# Antibody Fv variants against a Cellulomonas CUE domain-containing protein

The target is a CUE domain-containing protein from Cellulomonas: MPIEDEDKAIAEVVDRVTEKFPDVEPAVVRETVDAKLDGFDGAVVRDFVPVLVEHEAADELRGVEADDA

The starting Fv, with heavy chain (HC) and light chain (LC) each numbered sequentially: VH: QVQLVQSGAEVKKPGASVKVSCKASGYTFTNYYMHWVRQAPGQGLEWMGRINIGLNVIKYAPRLQDRVTMTRDTSTSTVYMELSSLRSEDTAVYYCARPAIPHNLSPAVWGQGTTVTVSS VL: DVVMTQSPLSLPVTLGQPASISCKSSQSLLHSNGDTDLNWFQQRPGQSPRRLIYKASNRDSGVPDRFSGSGSGTDFTLKISRVEAEDVGVYYCMQSLQDPHTFGQGTRLEIK

Computed backbone of the complex, before any changes:
């Protein structure tokens, strides 16, 4: 996946996660997504990075909401 | 009950460093941001930065980023702010502050403040 | 940086009368999600700041209903419907939309 296409895919991840967690500030969603993306720095095969980032970001945000409940 | 208890007052000389602690209790430490905000005598509030405790992601105010370091210790539920190369204009009360809810950035619960005096 | 400008900087008020504090931002504080990331804090003499209002108009728990926030975009107002002696202190607006988060200069409220 070209770097420009990955950037677009990550922007779409942010949009989807923001919609999934409407009570989470979008800046918090962006920060969470970026932190999970940073965990893939140096990965050789990057085709699934956006999918994995989305899953990890959603898991992170669910854990925080569960404490709030 | 939620509490943020800060370390005691410090007196420092120019060029030294200071490390202020903020011990959290009464909540799940790793679920919240922690901010640091300072206030020089007779002046307004200045945001210094924040740390996402769970992710260990830190954002510093650009004015201070070369001199400030924020860290956390999850085993003691404590956040630290270290300011180096101190100048007289760094004399201030330093506050830690936590948002009301985990997914929010607006500080709501404040520590009691730590006075740092930098004098020759 | 988003510059937050408060007016007035000094506000003498007669007990029981209303007070109004203006805060203007150099950029819109409207987030893409529809929220307005403007906060109001009160700092009583010798105390830590206390948040009064978040997202422009929402009162925090335990804040008296004589405090209200309004405004959108770049122009915001904190109102106290009837000033009480305990309201003496400095009031700050703060934007939490962009890094660095920034405060207004403060408005010192005093009883005249």
């Amino acid at each position: 996946m070209p770097i420009e296409d990955e950037d677009k895919a990550i922007a779409e991840v942010v949009d989807r996660v923001t919609e999934k967690f409407p009570d989470v500030e979008p800046a918090v969603v962006r920060e969470t997504v970026d932190a999970k993306l940073d965990g893939f720095d140096g990965a050789v095969v990057r085709d699934f990075v956006p999918v994995l980032v989305e899953h990890e970001a959603a898991d992170e945000l669910r854990g925080v909401e569960a404490d709030d409940a | 009950q939620v509490q943020l208890v800060q370390s005691g007052a410090e007196v420092k000389k120019p060029g030294a460093s200071v490390k202020v602690s903020c011990k959290a209790s009464g909540y799940t430490f790793t679920n919240y941001y922690m901010h640091w905000v300072r206030q020089a005598p007779g002046q307004g509030l200045e945001w210094m930065g924040r740390i996402n405790i769970g992710l260990n992601v830190i954002k510093y105010a650009p004015r201070l980023q070369d001199r400030v370091t924020m860290t956390r210790d999850t085993s003691t539920s404590t956040v630290y702010m270290e300011l180096s190369s101190l100048r007289s204009e760094d004399t201030a009360v330093y506050y830690c502050a936590r948002p009301a809810i985990p997914h929010n950035l607006s500080p709501a619960v404040w520590g009691q403040g730590t006075t740092v005096t930098v004098s020759s | 940086d988003v510059v937050m400008t408060q007016s007035p900087l000094s506000l003498p008020v007669t007990l029981g009368q209303p007070a109004s504090i203006s805060c203007k931002s150099s950029q819109s504080l409207l987030h893409s999600n529809g929220d307005t990331d403007l906060n109001w804090f009160q700092q009583r003499p010798g105390q830590s700041p206390r948040r009064l209002i978040y997202k422009a108009s929402n009162r925090d728990s335990g804040v008296p209903d004589r405090f209200s926030g309004s405004g959108s975009g770049t122009d915001f107002t904190l109102k106290i419907s009837r000033v009480e002696a305990e309201d003496v202190g400095v009031y700050y607006c703060m934007q939490s939309l962009q890094d660095p988060h920034t405060f207004g200069q403060g408005t010192r409220l005093e009883i005249k």

All structures and binding effects described here are predicted by computation, and none is measured.

## Round 1: tyrosine in place of HC Thr28, threonine in place of HC Leu105

Together, these replacements are expected to hurt badly. In the parent, HC Thr28 hydrogen-bonds to target Asp67, while HC Leu105 rests against target Glu25 and Val28 and bonds to Glu25 through its backbone. The variant cannot be placed reliably on the target, and neither replacement can be blamed individually. The starting design remains the parent.

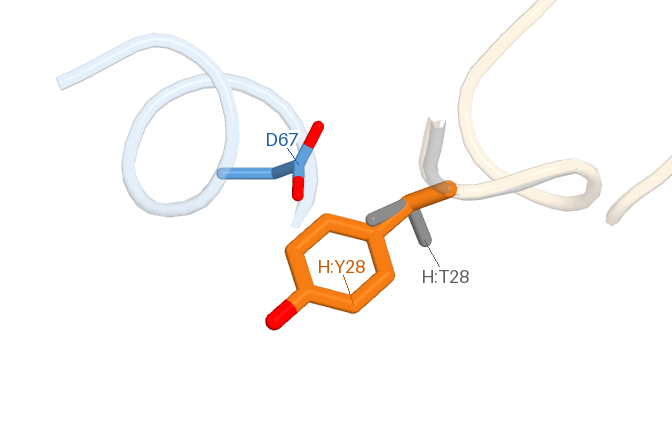
Tyrosine (orange) in place of HC Thr28 (gray), overlaid on the parent's pose near target Asp67 (blue). The close-ups each come from a single predicted structure, whose polar contacts are dashed; the text follows the consensus of the predictions, so the two can differ.

## Round 2: histidine in place of LC Ser96

This replacement is expected to help. Serine has no consistent contact with the target, whereas histidine hydrogen-bonds to target Glu25. The longer side chain probably brings a donor within reach of that loop's carboxylate. LC His96 is carried forward in the new parent.

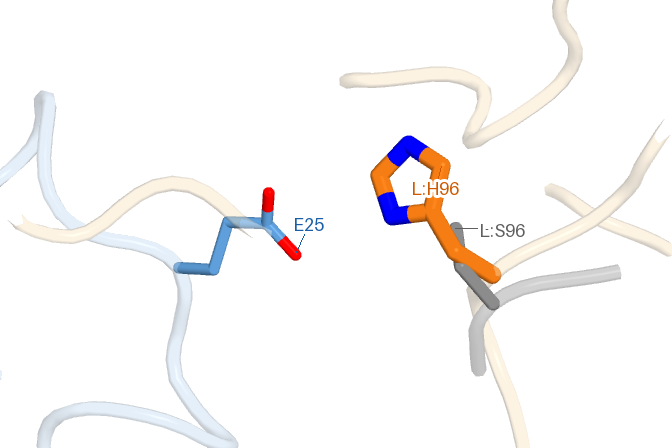
Histidine in place of LC Ser96, with target Glu25.

## Round 3: aspartate in place of HC Leu55

Aspartate here is expected to hurt severely. Leucine lies against Thr32 and Glu60, both in target helices, and the variant yields no dependable bound structure. A likely reason is that aspartate removes nonpolar surface while bringing a negative charge toward target Glu60. The parent keeps leucine.

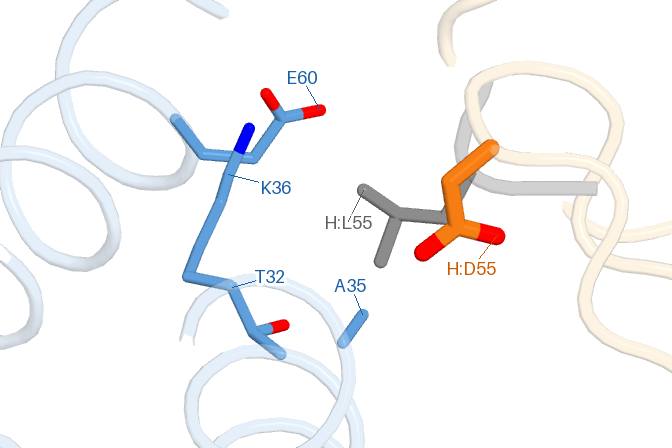
Aspartate in place of HC Leu55, overlaid on the parent's pose with target Thr32, Ala35, Lys36 and Glu60.

## Round 4: histidine in place of HC Tyr27, tyrosine in place of HC His103

The pair is expected to hurt and is dropped. HC His27 loses tyrosine's contact with target Asp67, and neighboring HC Thr28 loses its hydrogen bond to that residue. HC His103 sits against target Val24, Leu61 and Val64 and bonds to the Leu61 backbone. Tyrosine still touches target Leu61 and Val64, but trades Val24 for Val28 and bonds to Glu60 instead. Either rearrangement could account for the cost.

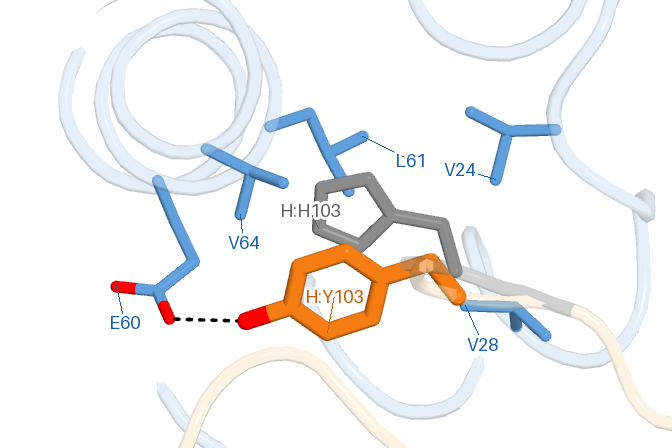
Tyrosine in place of HC His103, among target Val24, Val28, Glu60, Leu61 and Val64.

## Round 5: histidine in place of HC Asn31

Binding is expected to stay about the same. Asparagine and histidine both lean on target Val64, so the ring appears to offer nothing beyond what the amide provides. The parent is unchanged.

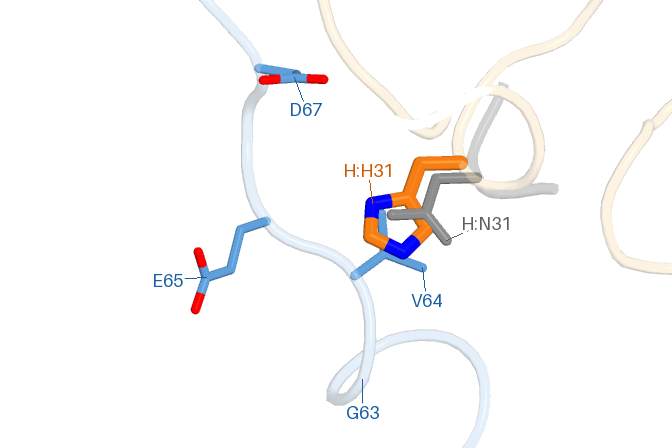
Histidine in place of HC Asn31, with target Gly63, Val64, Glu65 and Asp67.

## Round 6: serine in place of HC Gly54

Serine is expected to help. Glycine makes no lasting target contact, while serine forms a hydrogen bond to target Glu60. A small, neutral hydroxyl suits a carboxylate partner, which plausibly explains the gain. The new parent carries HC Ser54 alongside LC His96.

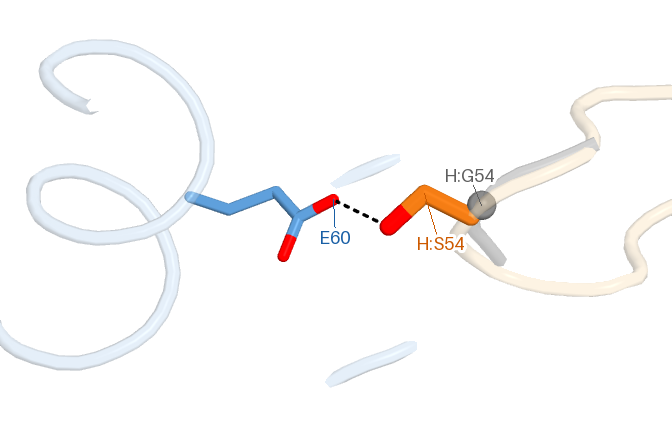
Serine in place of HC Gly54, with target Glu60.

## Round 7: isoleucine in place of HC Arg98

The replacement is expected to hurt, so arginine stays. Neither residue holds a contact with the target, and HC Asn52 even gains a hydrogen bond to target Glu31, so the contacts do not explain the result. Arginine may support the shape of the third HC loop or offer favorable charge toward an acidic target.

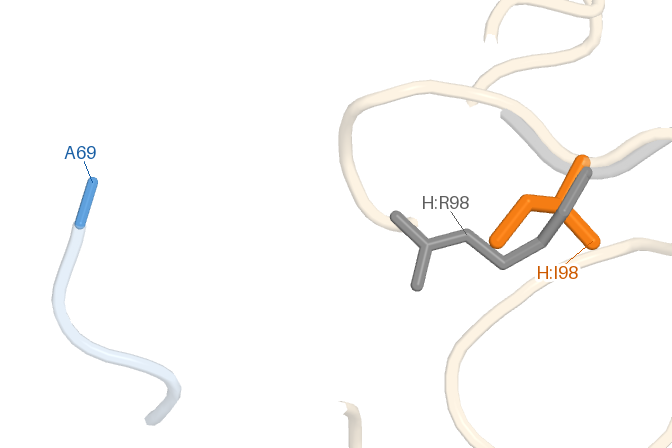
Isoleucine in place of HC Arg98, with target Ala69.

## Round 8: aspartate in place of HC Ser54, tyrosine in place of LC Asp37

In combination, these are expected to help. HC Asp54 gives up serine's hydrogen bond and sets a negative charge beside target Glu60. LC Tyr37 removes a similar charge conflict with target Glu25 and packs against that residue, and HC His103 gains a backbone-to-backbone hydrogen bond with it. The gains around target Glu25 may outweigh a cost near Glu60, though this round cannot separate them. Both replacements enter the parent.

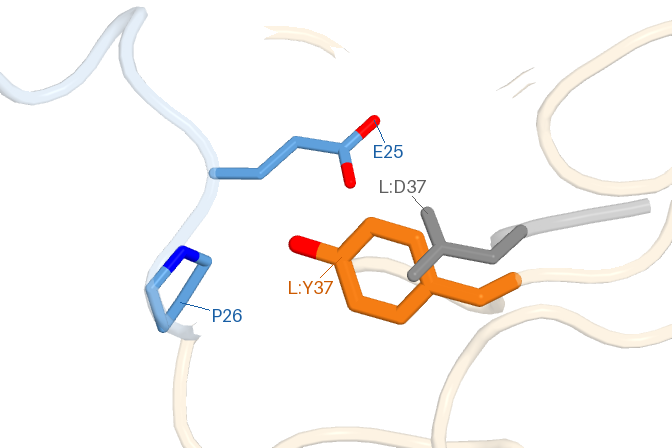
Tyrosine in place of LC Asp37, with target Glu25 and Pro26.

## Round 9: phenylalanine in place of HC Asn31

Little change is expected from this replacement. Phenylalanine keeps the contact with target Val64 and extends to Asp67 and Asp68, while HC Pro102 also reaches target Asp68. However, HC Tyr32 stops touching target Asp67 and loses its bond to that residue's backbone. Gains and losses seem to cancel, and asparagine stays.

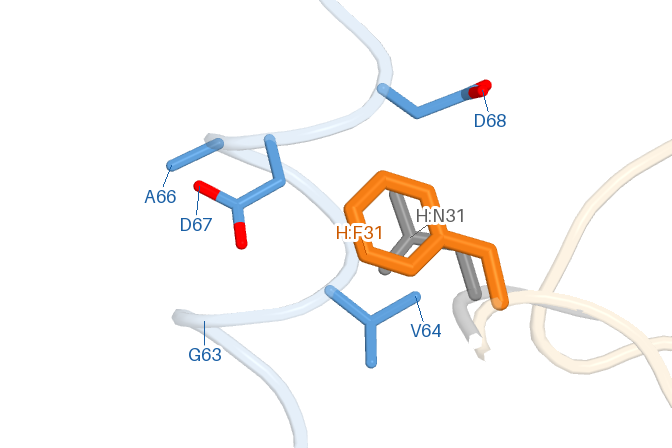
Phenylalanine in place of HC Asn31, with target Gly63, Val64, Ala66, Asp67 and Asp68.

## Round 10: asparagine in place of HC Val57, arginine in place of HC Leu105

These two are expected to hurt greatly. In the parent, HC Val57 touches target Glu31, and HC Leu105 covers target Glu25 and Val28. No trustworthy arrangement emerges for the variant. Making both nonpolar side chains polar probably spoils the fit, even though arginine's charge complements the target's. Neither is kept.

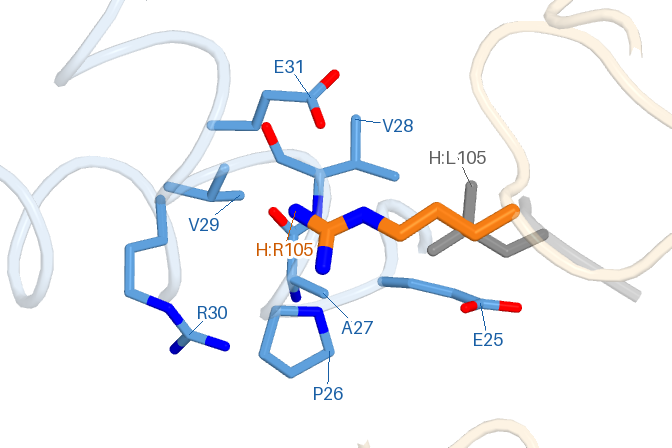
Arginine in place of HC Leu105, overlaid on the parent's pose beside target Glu25 through Glu31.

## Round 11: asparagine in place of HC Leu55, leucine in place of LC Asn33

This combination is expected to hurt, and the parent stands. HC Asn55 exchanges leucine's packing against target Thr32 and Glu60 for a hydrogen bond to Glu60. LC Asn33 only grazes target Pro26, whereas leucine meets target Thr18; HC Lys59 also gains contact with target Glu31. Lost packing at HC position 55 would agree with round 3, but the LC replacement may contribute.

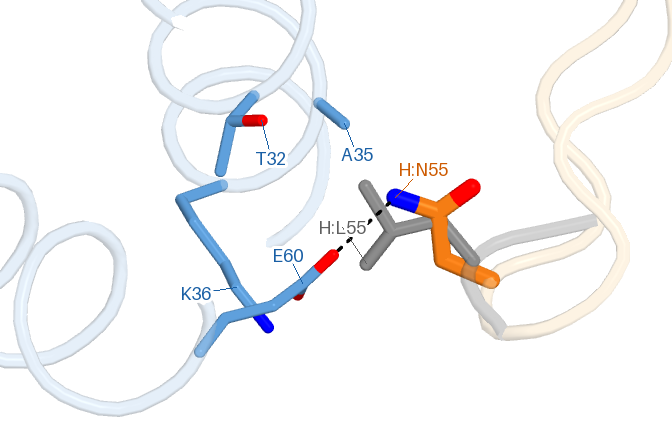
Asparagine in place of HC Leu55, with target Thr32, Ala35, Lys36 and Glu60.

## Round 12: glutamate in place of HC Thr28

Glutamate is expected to be roughly neutral. Threonine bonds to target Asp67 through both backbone and side chain, and glutamate retains only the backbone bond. The side-chain bond therefore seems to matter little. Threonine remains in the parent.

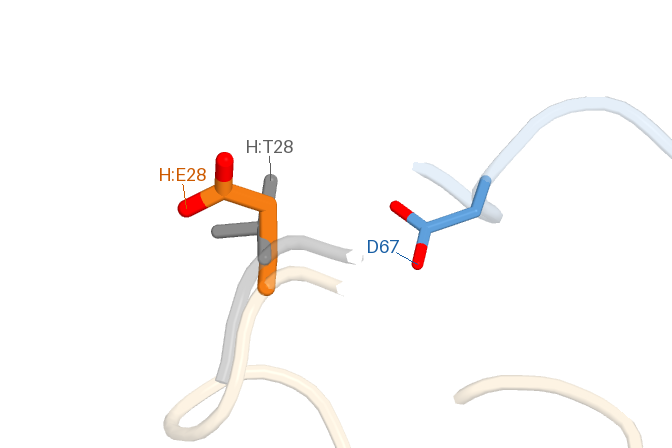
Glutamate in place of HC Thr28, with target Asp67.

## Round 13: aspartate in place of LC Tyr37

Returning to aspartate is expected to hurt. Packing against target Glu25 gives way to neighboring negative charges, HC His103 loses its backbone bond with that residue, and HC Tyr32 no longer rests on target Asp67. This isolates one half of round 8 and supports a benefit from tyrosine, probably through both packing and relief of repulsion. LC Tyr37 stays.

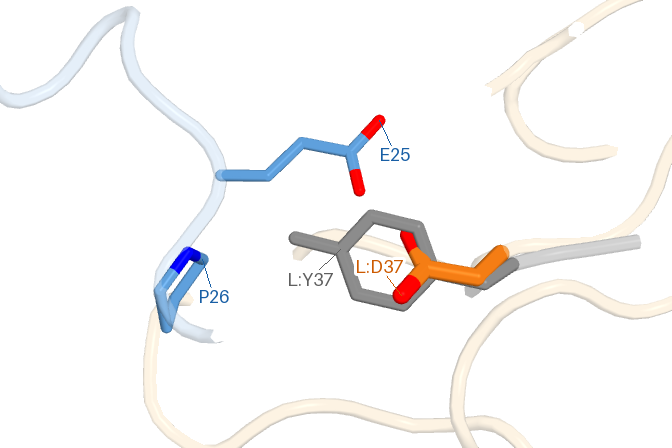
Aspartate in place of LC Tyr37, with target Glu25 and Pro26.

## Round 14: asparagine in place of HC Tyr27, tyrosine in place of HC Ser106

The double replacement is expected to hurt and is set aside. HC Tyr106 lies against target Glu25, which serine only brushes, and HC His103 gains a bond to the target Glu60 backbone. Meanwhile, HC Asn27 loses tyrosine's faint contact with target Asp67, HC Asn31 leaves target Val64, and HC Tyr32 loses its packing and hydrogen bond at target Asp67. As in round 4, removing HC Tyr27 may unsettle the first HC loop, although neither round tests it alone.

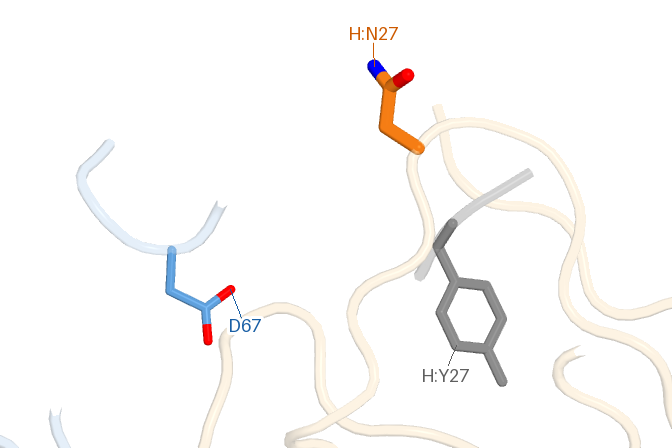
Asparagine in place of HC Tyr27, with target Asp67.

## Round 15: histidine in place of HC Thr28

No appreciable effect is expected. Histidine preserves threonine's backbone and side-chain bonds to target Asp67 and adds packing against it. Together with round 12, this suggests that side-chain contacts here carry little weight. The parent keeps threonine.

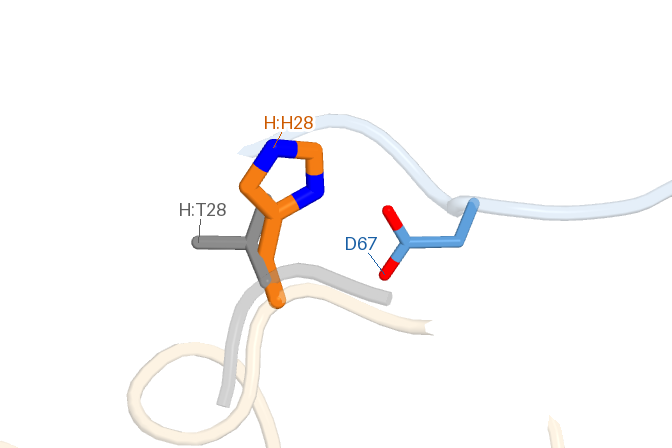
Histidine in place of HC Thr28, with target Asp67.

## Round 16: histidine in place of HC Leu105

On its own, this replacement is expected to hurt severely. The backbone bond to target Glu25 survives, but packing shifts from target Glu25 and Val28 to Ala27 and Val28. A flat, polar ring apparently cannot reproduce the fit of branched, nonpolar leucine. Losing this leucine could also explain rounds 1 and 10, and the parent retains it.

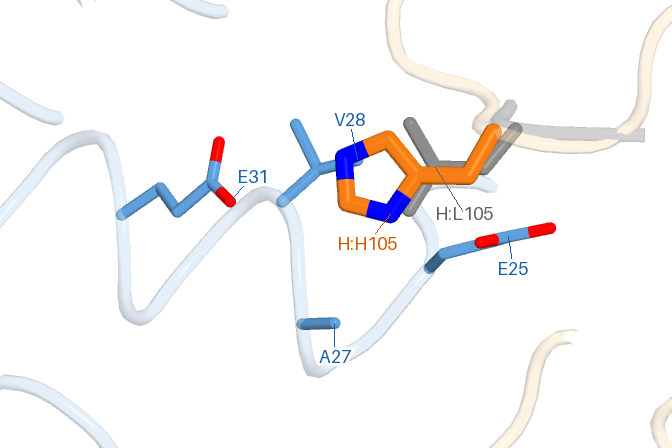
Histidine in place of HC Leu105, with target Glu25, Ala27, Val28 and Glu31.

## Round 17: arginine in place of HC Pro102, tyrosine in place of LC His31

Made together, the replacements are expected to hurt. Arginine keeps proline's contact with target Val64, touches target Gly63 and bonds to its backbone, and forms a salt bridge with target Asp67. LC Tyr31 meets target Pro26, as histidine does. However, HC Asn31 loses target Val64 and HC Tyr32 loses its hold on target Asp67. Arginine may displace these neighbors, or the loop may miss proline's rigidity, but a cost from tyrosine cannot be excluded. Neither is carried forward.

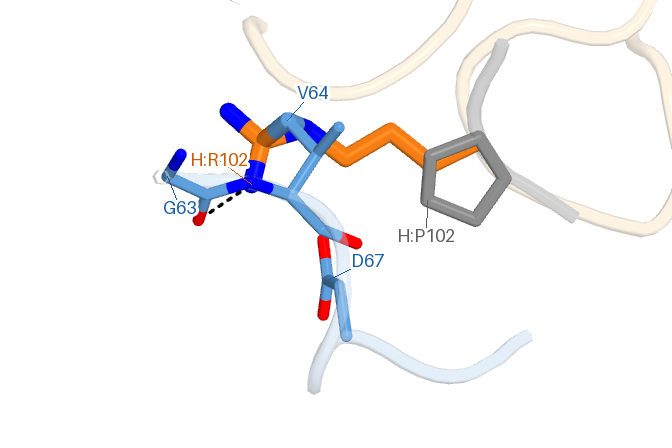
Arginine in place of HC Pro102, with target Gly63, Val64 and Asp67.

## The final design and what the target favors

The best design overall is the parent from round 8: VH: QVQLVQSGAEVKKPGASVKVSCKASGYTFTNYYMHWVRQAPGQGLEWMGRINIDLNVIKYAPRLQDRVTMTRDTSTSTVYMELSSLRSEDTAVYYCARPAIPHNLSPAVWGQGTTVTVSS VL: DVVMTQSPLSLPVTLGQPASISCKSSQSLLHSNGDTYLNWFQQRPGQSPRRLIYKASNRDSGVPDRFSGSGSGTDFTLKISRVEAEDVGVYYCMQHLQDPHTFGQGTRLEIK

It has histidine in place of LC Ser96, tyrosine in place of LC Asp37 and aspartate in place of HC Gly54. Together these are expected to help greatly relative to the start, with moderate confidence in the modelled interface.

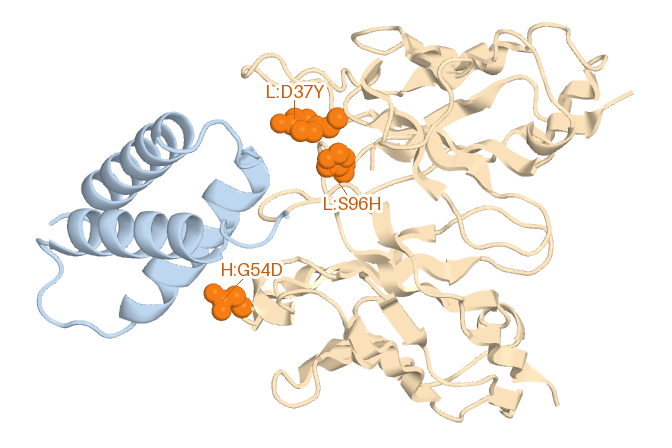
The final complex, with the target pale blue, the binder pale orange and side chains that differ from the start as orange spheres.

The predictions favor a binder that surrounds target Glu25 with packing and hydrogen bonds: nonpolar leucine at HC 105, a donor such as histidine at LC 96, and tyrosine rather than aspartate at LC 37. Against target Thr32 and Glu60, they favor leucine at HC 55. At HC 54, serine is preferred to glycine, while the final aspartate has no demonstrated benefit of its own.

They also favor keeping HC Arg98 and, less certainly because the replacements come in pairs, HC Tyr27, Pro102 and His103. HC Tyr33 and Arg50 engage target Glu31 in the model but are untested. HC positions 28 and 31 tolerate the single replacements tried without gaining from them.

For this acidic target, the predictions argue against polar substitutes for HC Leu55 and Leu105, negative charge beside target Glu25, and new contacts that come at the expense of existing ones. They favor keeping the nonpolar packing intact and adding hydrogen-bond donors where an unused position can reach a target carboxylate.